Client: What surface does this nanobody cover on its target, an endonuclease from Flavobacteriaceae?

The target sequence is MKKSHVYFMTNKNNTVIYIGVTANLLKRVYEHKTKKYKSAFTSKYNCDKLVYFEEYSDITQAITREKQLKAGNRKKRKV

The starting nanobody is QVQLQESGGGLVQAGGSLTLSCAVSGLTLSNYVMGWFRQAPGKEREFVAAIIWSVGITYYTDSVKGRFTISRDNAKNTVFLQMNSLKPEDTAVYYCAATRLSIVIPLNELSLWSYWGQGTQVTVSS

This is the structural model for those sequences.
């Protein structure tokens, strides 16, 4: 089975946190390093160093984890 | 109400060590990044170190790498800055800060940090 990852990148100077989710970590890291993976944020901050990852059995689990890490606080409470 | 309260500052000779603490109340830190900043007289506040609470990943400005260590105690809702091999240029008011984890965080962008402590003075004599 193909694994999925939540991963963290940083820039040369370790002054930026970047979070991503991918079904192919090696390819995605290569795209960061060669600047083929472009967004407004990645272009501005040059995040090309992988510093952390978590492995999951499918992409849905990785997406859920990314949301939990960012701001997945509960919005509703039982009365 | 959110409170960040620093402690542990003081006067120390060059080459010495100090540990700063920042006790946090009113936040659940699991989706936060905690950071330390410092401001020397006449200078802008600058990033020193950060820790991503949930995963424990740490970041340091170049001038403190190998000398400073940021850590956390989840049970105490407290972040620490262990400062070793202190130099006179480390003299500053040190601030604890918190920001919610997001897709991209430029750590030295002060406007992105939502909560700040009152600061604690660190003075390093030569």
């Amino acid at each position: 089975m193909k694994k999925s990852h939540v991963y963290f990148m940083t820039n040369k100077n370790n002054t930026v946190i970047y979070i991503g989710v991918t079904a192919n970590l090696l390819k995605r890291v290569y795209e960061h390093k060669t600047k083929k993976y472009k967004s407004a944020f990645t272009s501005k901050y040059n995040c090309d160093k992988l510093v952390y990852f978590e492995e999951y059995s499918d992409i849905t689990q990785a997406i859920t984890r990314e949301k939990q890490l960012k701001a997945g606080n509960r919005k509703k409470r039982k009365v | 109400q959110v409170q960040l309260q620093e402690s542990g500052g003081g006067l120390v000779q060059a080459g010495g060590s100090l540990t700063l603490s920042c006790a946090v109340s009113g936040l659940t830190l699991s989706n936060y990044v905690m950071g330390w900043f410092r401001q020397a007289p006449g200078k802008e506040r600058e990033f020193v170190a950060a820790i991503i609470w949930s995963v424990g990943i740490t970041y340091y400005t170049d001038s403190v790498k190998g000398r400073f260590t940021i850590s956390r105690d989840n049970a105490k809702n407290t972040v620490f800055l262990q400062m070793n091999s202190l130099k006179p240029e480390d003299t500053a008011v040190y601030y604890c800060a918190a920001t919610r984890l997001s897709i991209v965080i430029p750590l030295n962008e002060l406007s992105l940090w939502s909560y700040w402590g009152q600061g604690t003075q660190v003075t390093v004599s030569s």

Consultant: It covers a largely hydrophobic patch, formed by strands carrying target F8, I17, Y18, I19 and Y52 and helices carrying F41, Y45, L69 and K70. The binder's CDR3 runs alongside one strand, with I103, I105 and L107 making backbone hydrogen bonds to target I19, I17 and T15 respectively. Numbering is sequential along each chain, not by an antibody scheme. The structures are computed models, so every effect on binding is a prediction rather than a measurement.

Client: The first round puts R100K, L101E and V104T into CDR3. What happens?

Consultant: Predicted affinity falls sharply. In the starting design, binder R100 rests on target A71, L101 sits among F8, I19, L69 and K70, and V104 meets Y18, F41 and Y45. The variant cannot be placed reliably. Burying a charged glutamate in leucine's greasy site is a plausible cause, though the substitutions are not tested separately.

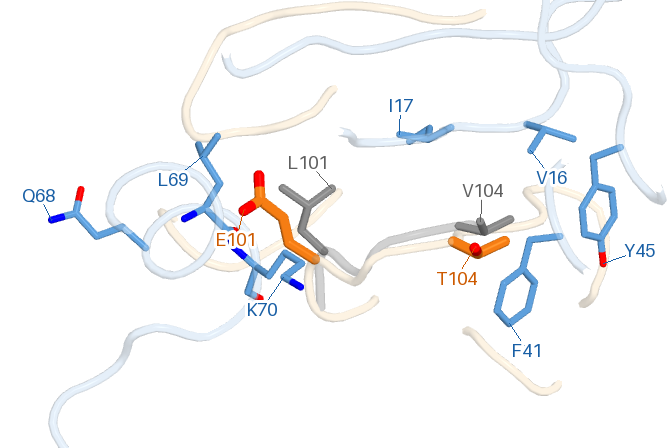
V104T and L101E laid onto the earlier pose near target F41, Y45, L69 and K70, with old side chains gray, new ones orange and target residues blue. Here and below, any dashes link polar atoms that lie close in one sampled model; only those that persist from model to model count as bonds in the text.

Client: What about I57E in CDR2 with L107N in CDR3?

Consultant: That pair scores far below the start. Binder I57 lies against target F8 and Y52, and L107 against T15 and I17. No trustworthy pose emerges for the replacements, but both put polar groups where hydrocarbon covers the target, which probably carries a cost in shedding water.

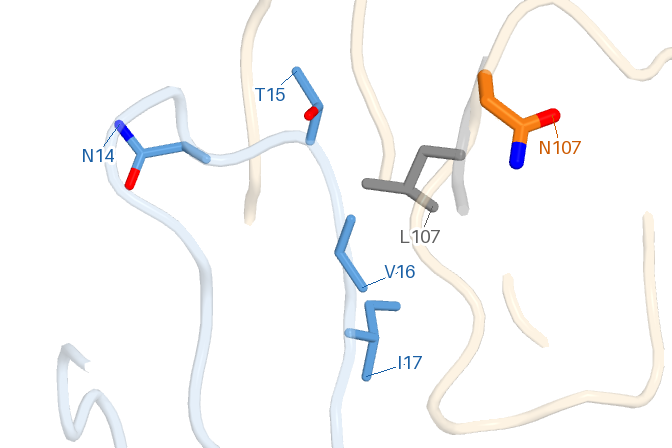
L107N overlaid on the earlier pose, beside target T15 and I17.

Client: And L101N with P106H, both in CDR3?

Consultant: The calculation strongly disfavors them. The binder gives up the leucine that reaches target F8, I19 and L69, and the proline that leans on Y45. Both replacements are more polar and may suit these surfaces poorly, although the model is too uncertain to show where they go.

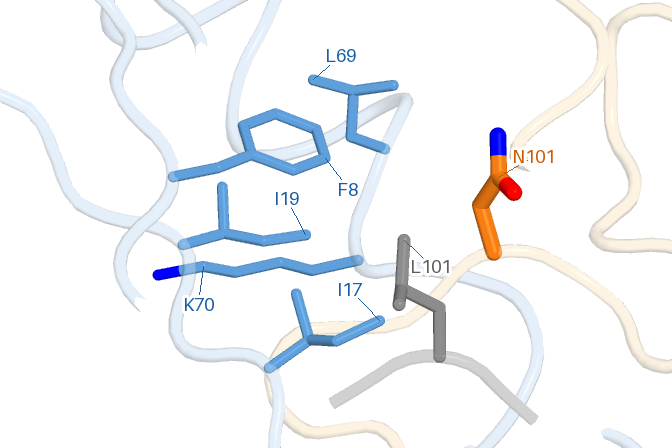
L101N with target F8, I19, L69 and K70.

Client: How does N31L in CDR1 fare alongside L107Y?

Consultant: It is a combination expected to hurt badly. Binder N31 originally touches target A71, while L107 lies over T15 and I17. A tyrosine could be too bulky beside the backbone pairing, but without a dependable pose, either substitution could be responsible.

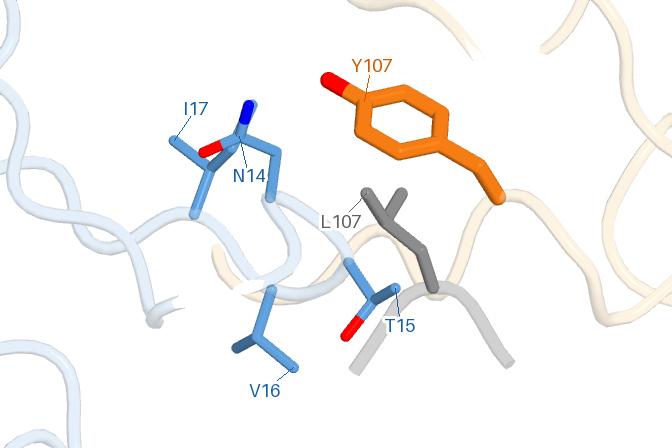
L107Y with the target stretch from N14 to I17.

Client: Suppose V33L in CDR1 comes with R100L and I105A in CDR3?

Consultant: Predicted affinity drops far below the start. Binder V33 and I105 both contact target I17, and R100 contacts A71. Enlarging one neighbor of I17 while shrinking another may spoil the fit around it, though the variant's own contacts remain unresolved.

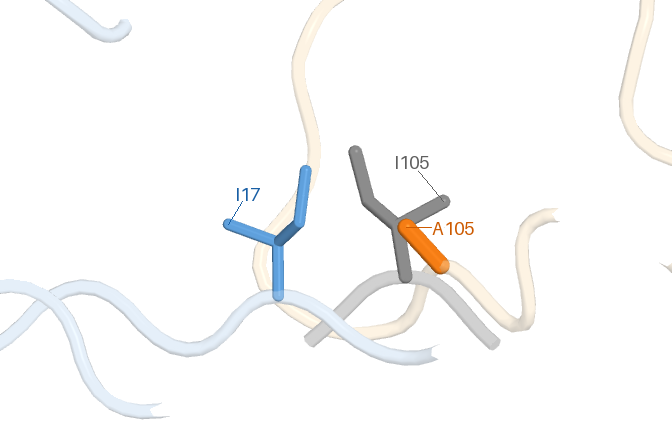
I105A beside target I17.

Client: What does L107V do alone?

Consultant: It scores about level with the start, which remains the current lead. Valine keeps the backbone bond to target T15 and the contacts with T15 and I17, while binder N31 gains a hydrogen bond to the backbone of A71. A smaller aliphatic side chain seems adequate here.

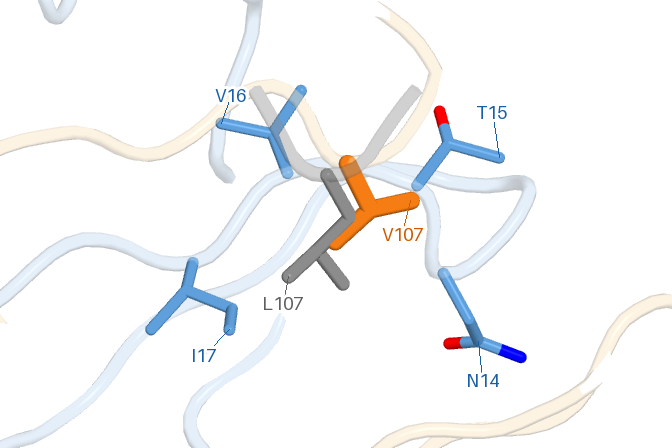
L107V next to target T15 and I17.

Client: And V104G, in the middle of CDR3?

Consultant: Predicted affinity rises, making this the current lead. Valine presses against target Y18, F41 and Y45, whereas glycine only grazes I17, Y18 and F41. Reduced contact does not explain a gain. Perhaps glycine's small size or backbone freedom lets the loop settle more comfortably along the target strand.

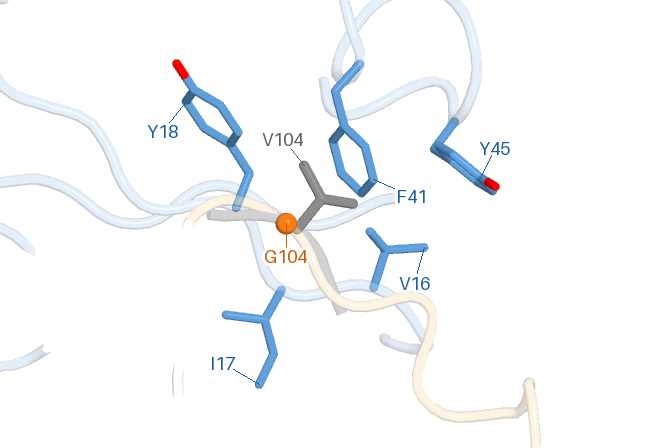
V104G facing target Y18, F41 and Y45.

Client: With G104 carried forward, what comes of I57M and Y59W in CDR2, plus P106I?

Consultant: The set scores below the current lead. Each keeps its old partners, with M57 adding target V51, W59 adding N14 and I106 adding V16. Binder V55 also reaches F8, but V33 and I105 lose target I17. New peripheral contacts may be poor compensation for loosening the center.

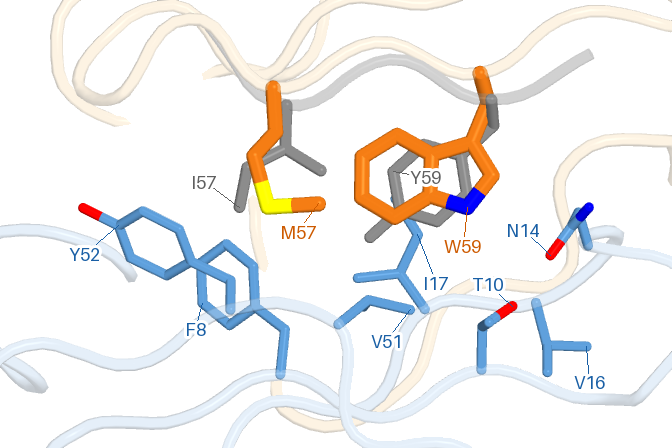
Y59W and I57M among target F8, N14, I17, V51 and Y52.

Client: How about G104W?

Consultant: The calculation disfavors it. Where glycine makes hardly any contact, tryptophan spreads across target V16, Y18, F41, T42 and C47. Both valine and tryptophan touch more than glycine and do worse, suggesting that bulk here costs the loop more than the extra contact returns.

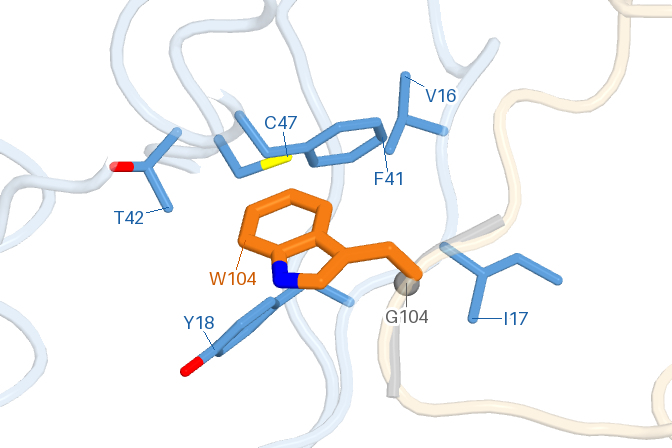
G104W with target V16, Y18, F41, T42 and C47.

Client: And G104W combined with P106M and the CDR2 substitution I52V?

Consultant: Predicted affinity falls. Binder V52 keeps target F8 but loses I17, W104 rests only on F41, and M106 exchanges proline's contacts with F41 and Y45 for a faint brush with T15 and V16. Binder N31 also loses a hydrogen bond to the backbone of K70. These losses may outweigh the contacts gained by binder Y59 and L101.

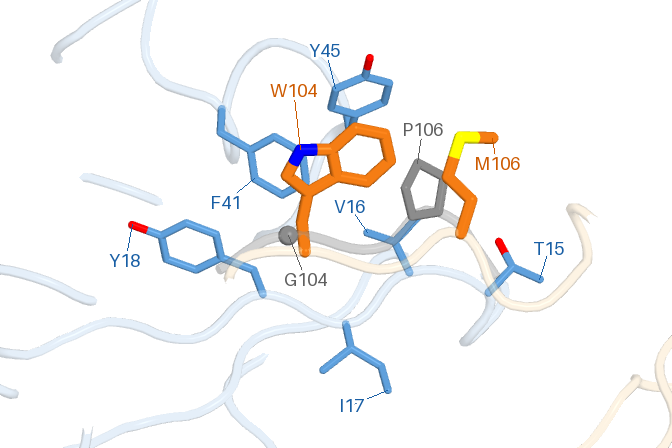
P106M and G104W near target V16, F41 and Y45.

Client: What if P106M is paired with G104E?

Consultant: That scores far below the current lead. Binder M106 now covers target V16, F41 and Y45, preserving proline's partners, while E104 lies against Y18 and F41. A carboxylate crowded against aromatic rings is the likelier liability, although this round does not isolate it.

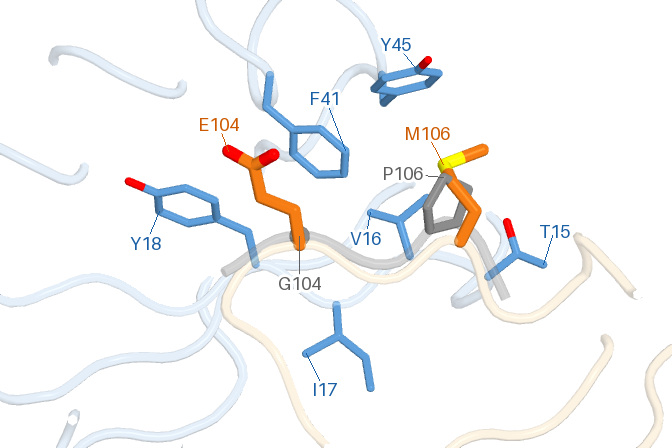
P106M and G104E near target Y18, F41 and Y45.

Client: Back in CDR2, what do S54T and Y59I do?

Consultant: Together they are expected to hurt. Binder T54 settles on target L69, which serine only skims, and I59 keeps I17 while adding N14. Other contacts appear with target F8 and K70, but binder I105 again comes off I17, which may be the more important change.

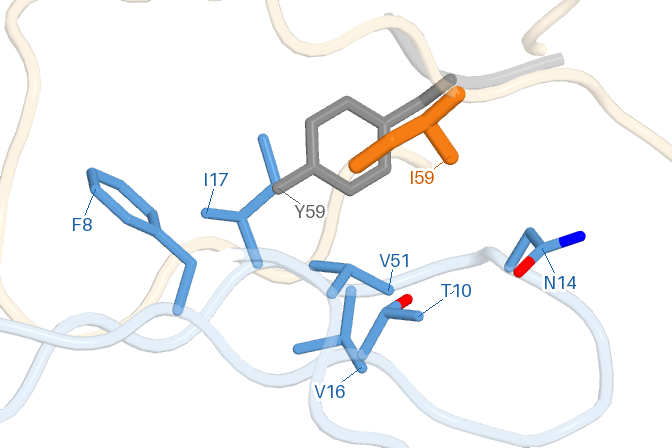
Y59I with target N14 and I17.

Client: And I57P by itself?

Consultant: Predicted affinity declines. Isoleucine spans target F8 and Y52, whereas proline reaches only Y52, and binder N31 loses its hydrogen bond to the K70 backbone. Proline's short, constrained ring seems unable to bridge the two aromatics.

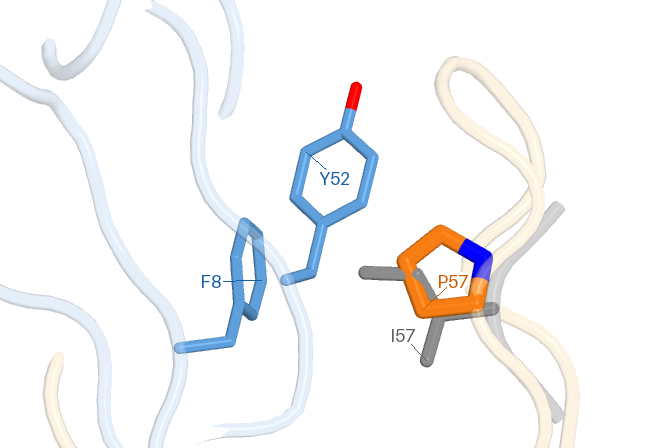
I57P beside target F8 and Y52.

Client: What about I57L with N108R in CDR3?

Consultant: The calculation favors this pair, and both join the current lead. Binder L57 retains target F8 and Y52, while R108 lies against T15, which asparagine scarcely reaches. The gain could come from leucine's shape, arginine's length or both.

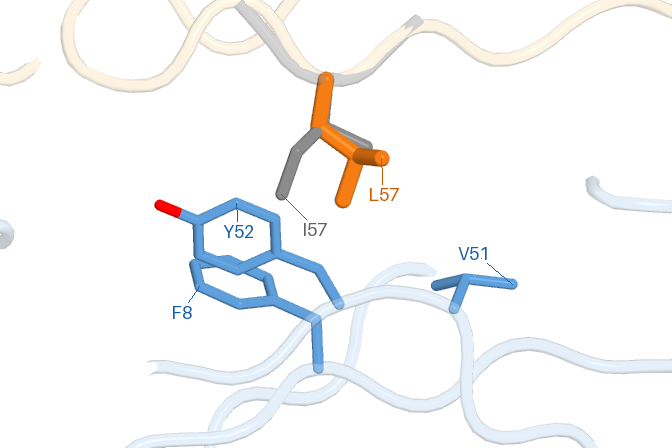
I57L with target F8, V51 and Y52.

Client: On that background, how does L101Y fare?

Consultant: Predicted affinity falls steeply. Binder L101 fits against target F8 and L69, and with tyrosine the complex has no reliable arrangement. As a lone substitution, this shows that the position is sensitive. The site probably cannot take a larger ring with a polar tip, and a preference for leucine also fits the rounds containing glutamate and asparagine there.

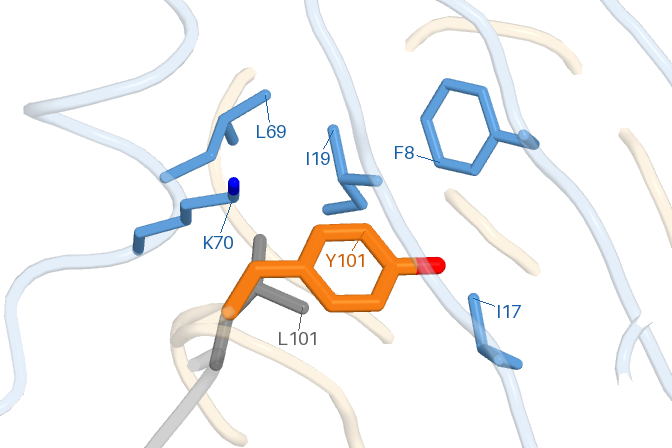
L101Y amid target F8, I19 and L69.

Client: And I103F, further along CDR3?

Consultant: It scores above the current lead and takes its place. The backbone bond to target I19 persists, while side-chain contact shifts from Y18 and I19 to Y18 and F41. Phenylalanine plausibly benefits from joining those aromatic rings.

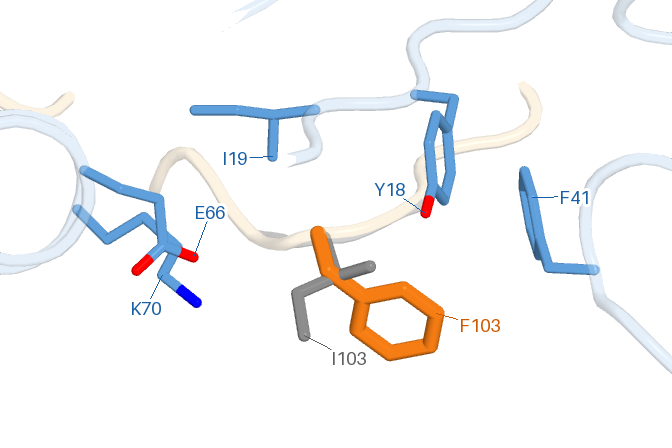
I103F with target Y18, I19 and F41.

Client: What does P106I do on its own?

Consultant: It is expected to hurt. Isoleucine touches target F41 and Y45 just as proline does, so the contacts offer no explanation. Proline's restraint on the backbone may be useful in this version of the loop.

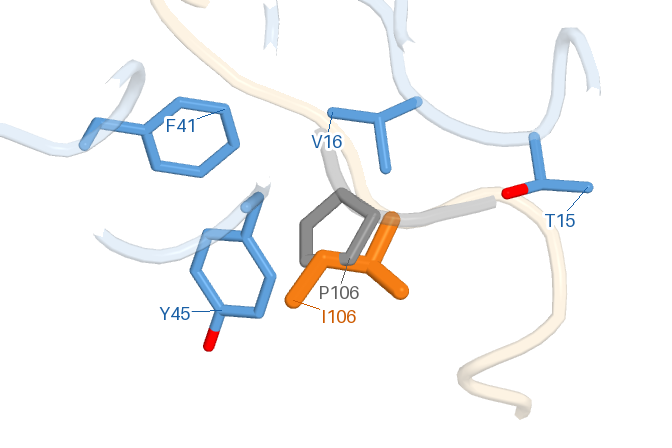
P106I against target F41 and Y45.

Client: Suppose L57I and F103I restore the earlier isoleucines, together with P106L?

Consultant: The calculation heavily disfavors that set. Binder I57 still meets target F8 and Y52. I103 keeps Y18 and the I19 backbone bond but lacks phenylalanine's contact with F41, and L106 adds V16 to F41 and Y45. Undoing parts of two favorable rounds probably contributes, though these modest contact changes hardly account for so large a drop.

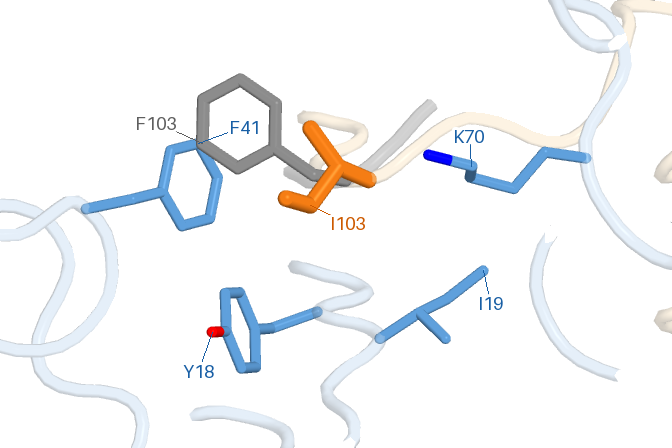
F103I with target Y18, I19 and F41.

Client: And S30Y in CDR1 with F103T and P106L?

Consultant: Predicted affinity rises, and all three enter the current lead. Binder S30 only brushes target L69 and G72, whereas Y30 hydrogen-bonds to R65 and rests on Q68. T103 gives up F41, keeps Y18 and the I19 backbone bond, and adds a hydrogen bond to K70. L106 again covers V16, F41 and Y45, and binder N31 gains hydrogen bonds to the backbone of Q68 and L69. Since P106L also appears in the previous, disfavored set, the new polar contacts are an appealing explanation, but no substitution is isolated.

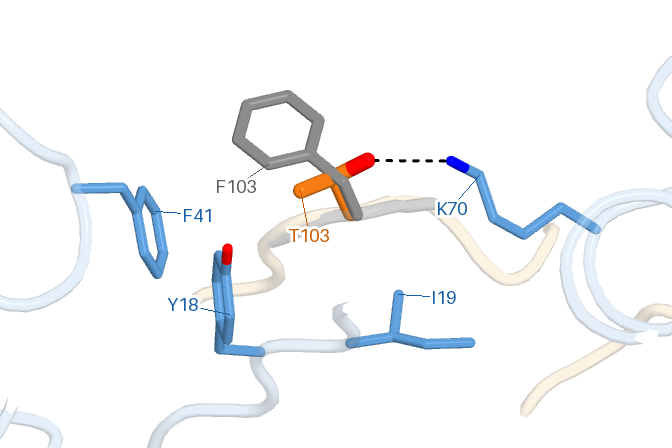
F103T with target Y18, I19 and K70.

Client: Which design comes out best overall?

Consultant: That last one, which scores far above the start and has a confidently modeled interface. It carries S30Y, I57L, I103T, V104G, P106L and N108R.

Its sequence is QVQLQESGGGLVQAGGSLTLSCAVSGLTLYNYVMGWFRQAPGKEREFVAAIIWSVGLTYYTDSVKGRFTISRDNAKNTVFLQMNSLKPEDTAVYYCAATRLSTGILLRELSLWSYWGQGTQVTVSS

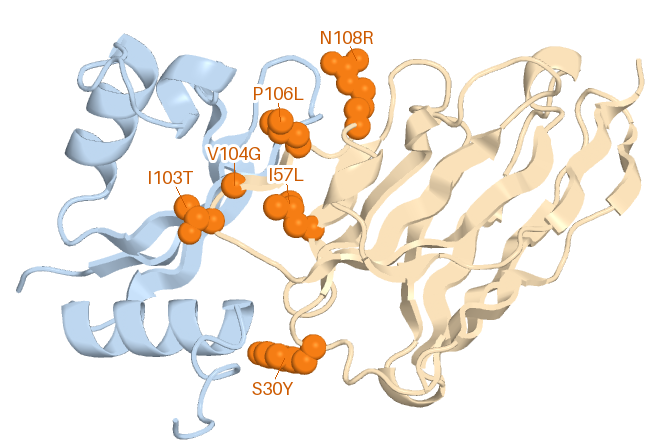
The whole final complex, with the target pale blue, the binder pale orange and side chains that differ from the start as orange spheres.

Client: So what does this target want from a binder?

Consultant: The predictions favor a CDR3 whose backbone pairs with target I19, I17 and T15 through positions 103, 105 and 107, surrounded by well-fitted hydrophobic side chains. That means leucine at binder 101 against target F8 and L69, an aliphatic residue such as leucine at 57 spanning F8 and Y52, and binder V33, I52, Y59 and I105 around target I17. Leucine or valine serves at 107, and glycine is the best residue tried at 104.

Binder 103 can use phenylalanine to reach target F41 or, in the final combination, threonine to reach K70. Position 106 suits a nonpolar residue over F41 and Y45, although isoleucine trails proline and leucine is favored only in company. At the rim, binder Y30 and N31 hydrogen-bond to the target helix and R108 touches T15, with none tested alone.

The predictions argue against charged or polar replacements at binder 57 and 101, though that evidence comes from combinations, as does the case against glutamate at 104 and against uncovering target I17. The clearest things to avoid are tyrosine at 101, proline at 57 and bulk at 104, where touching more of the target does not raise predicted affinity.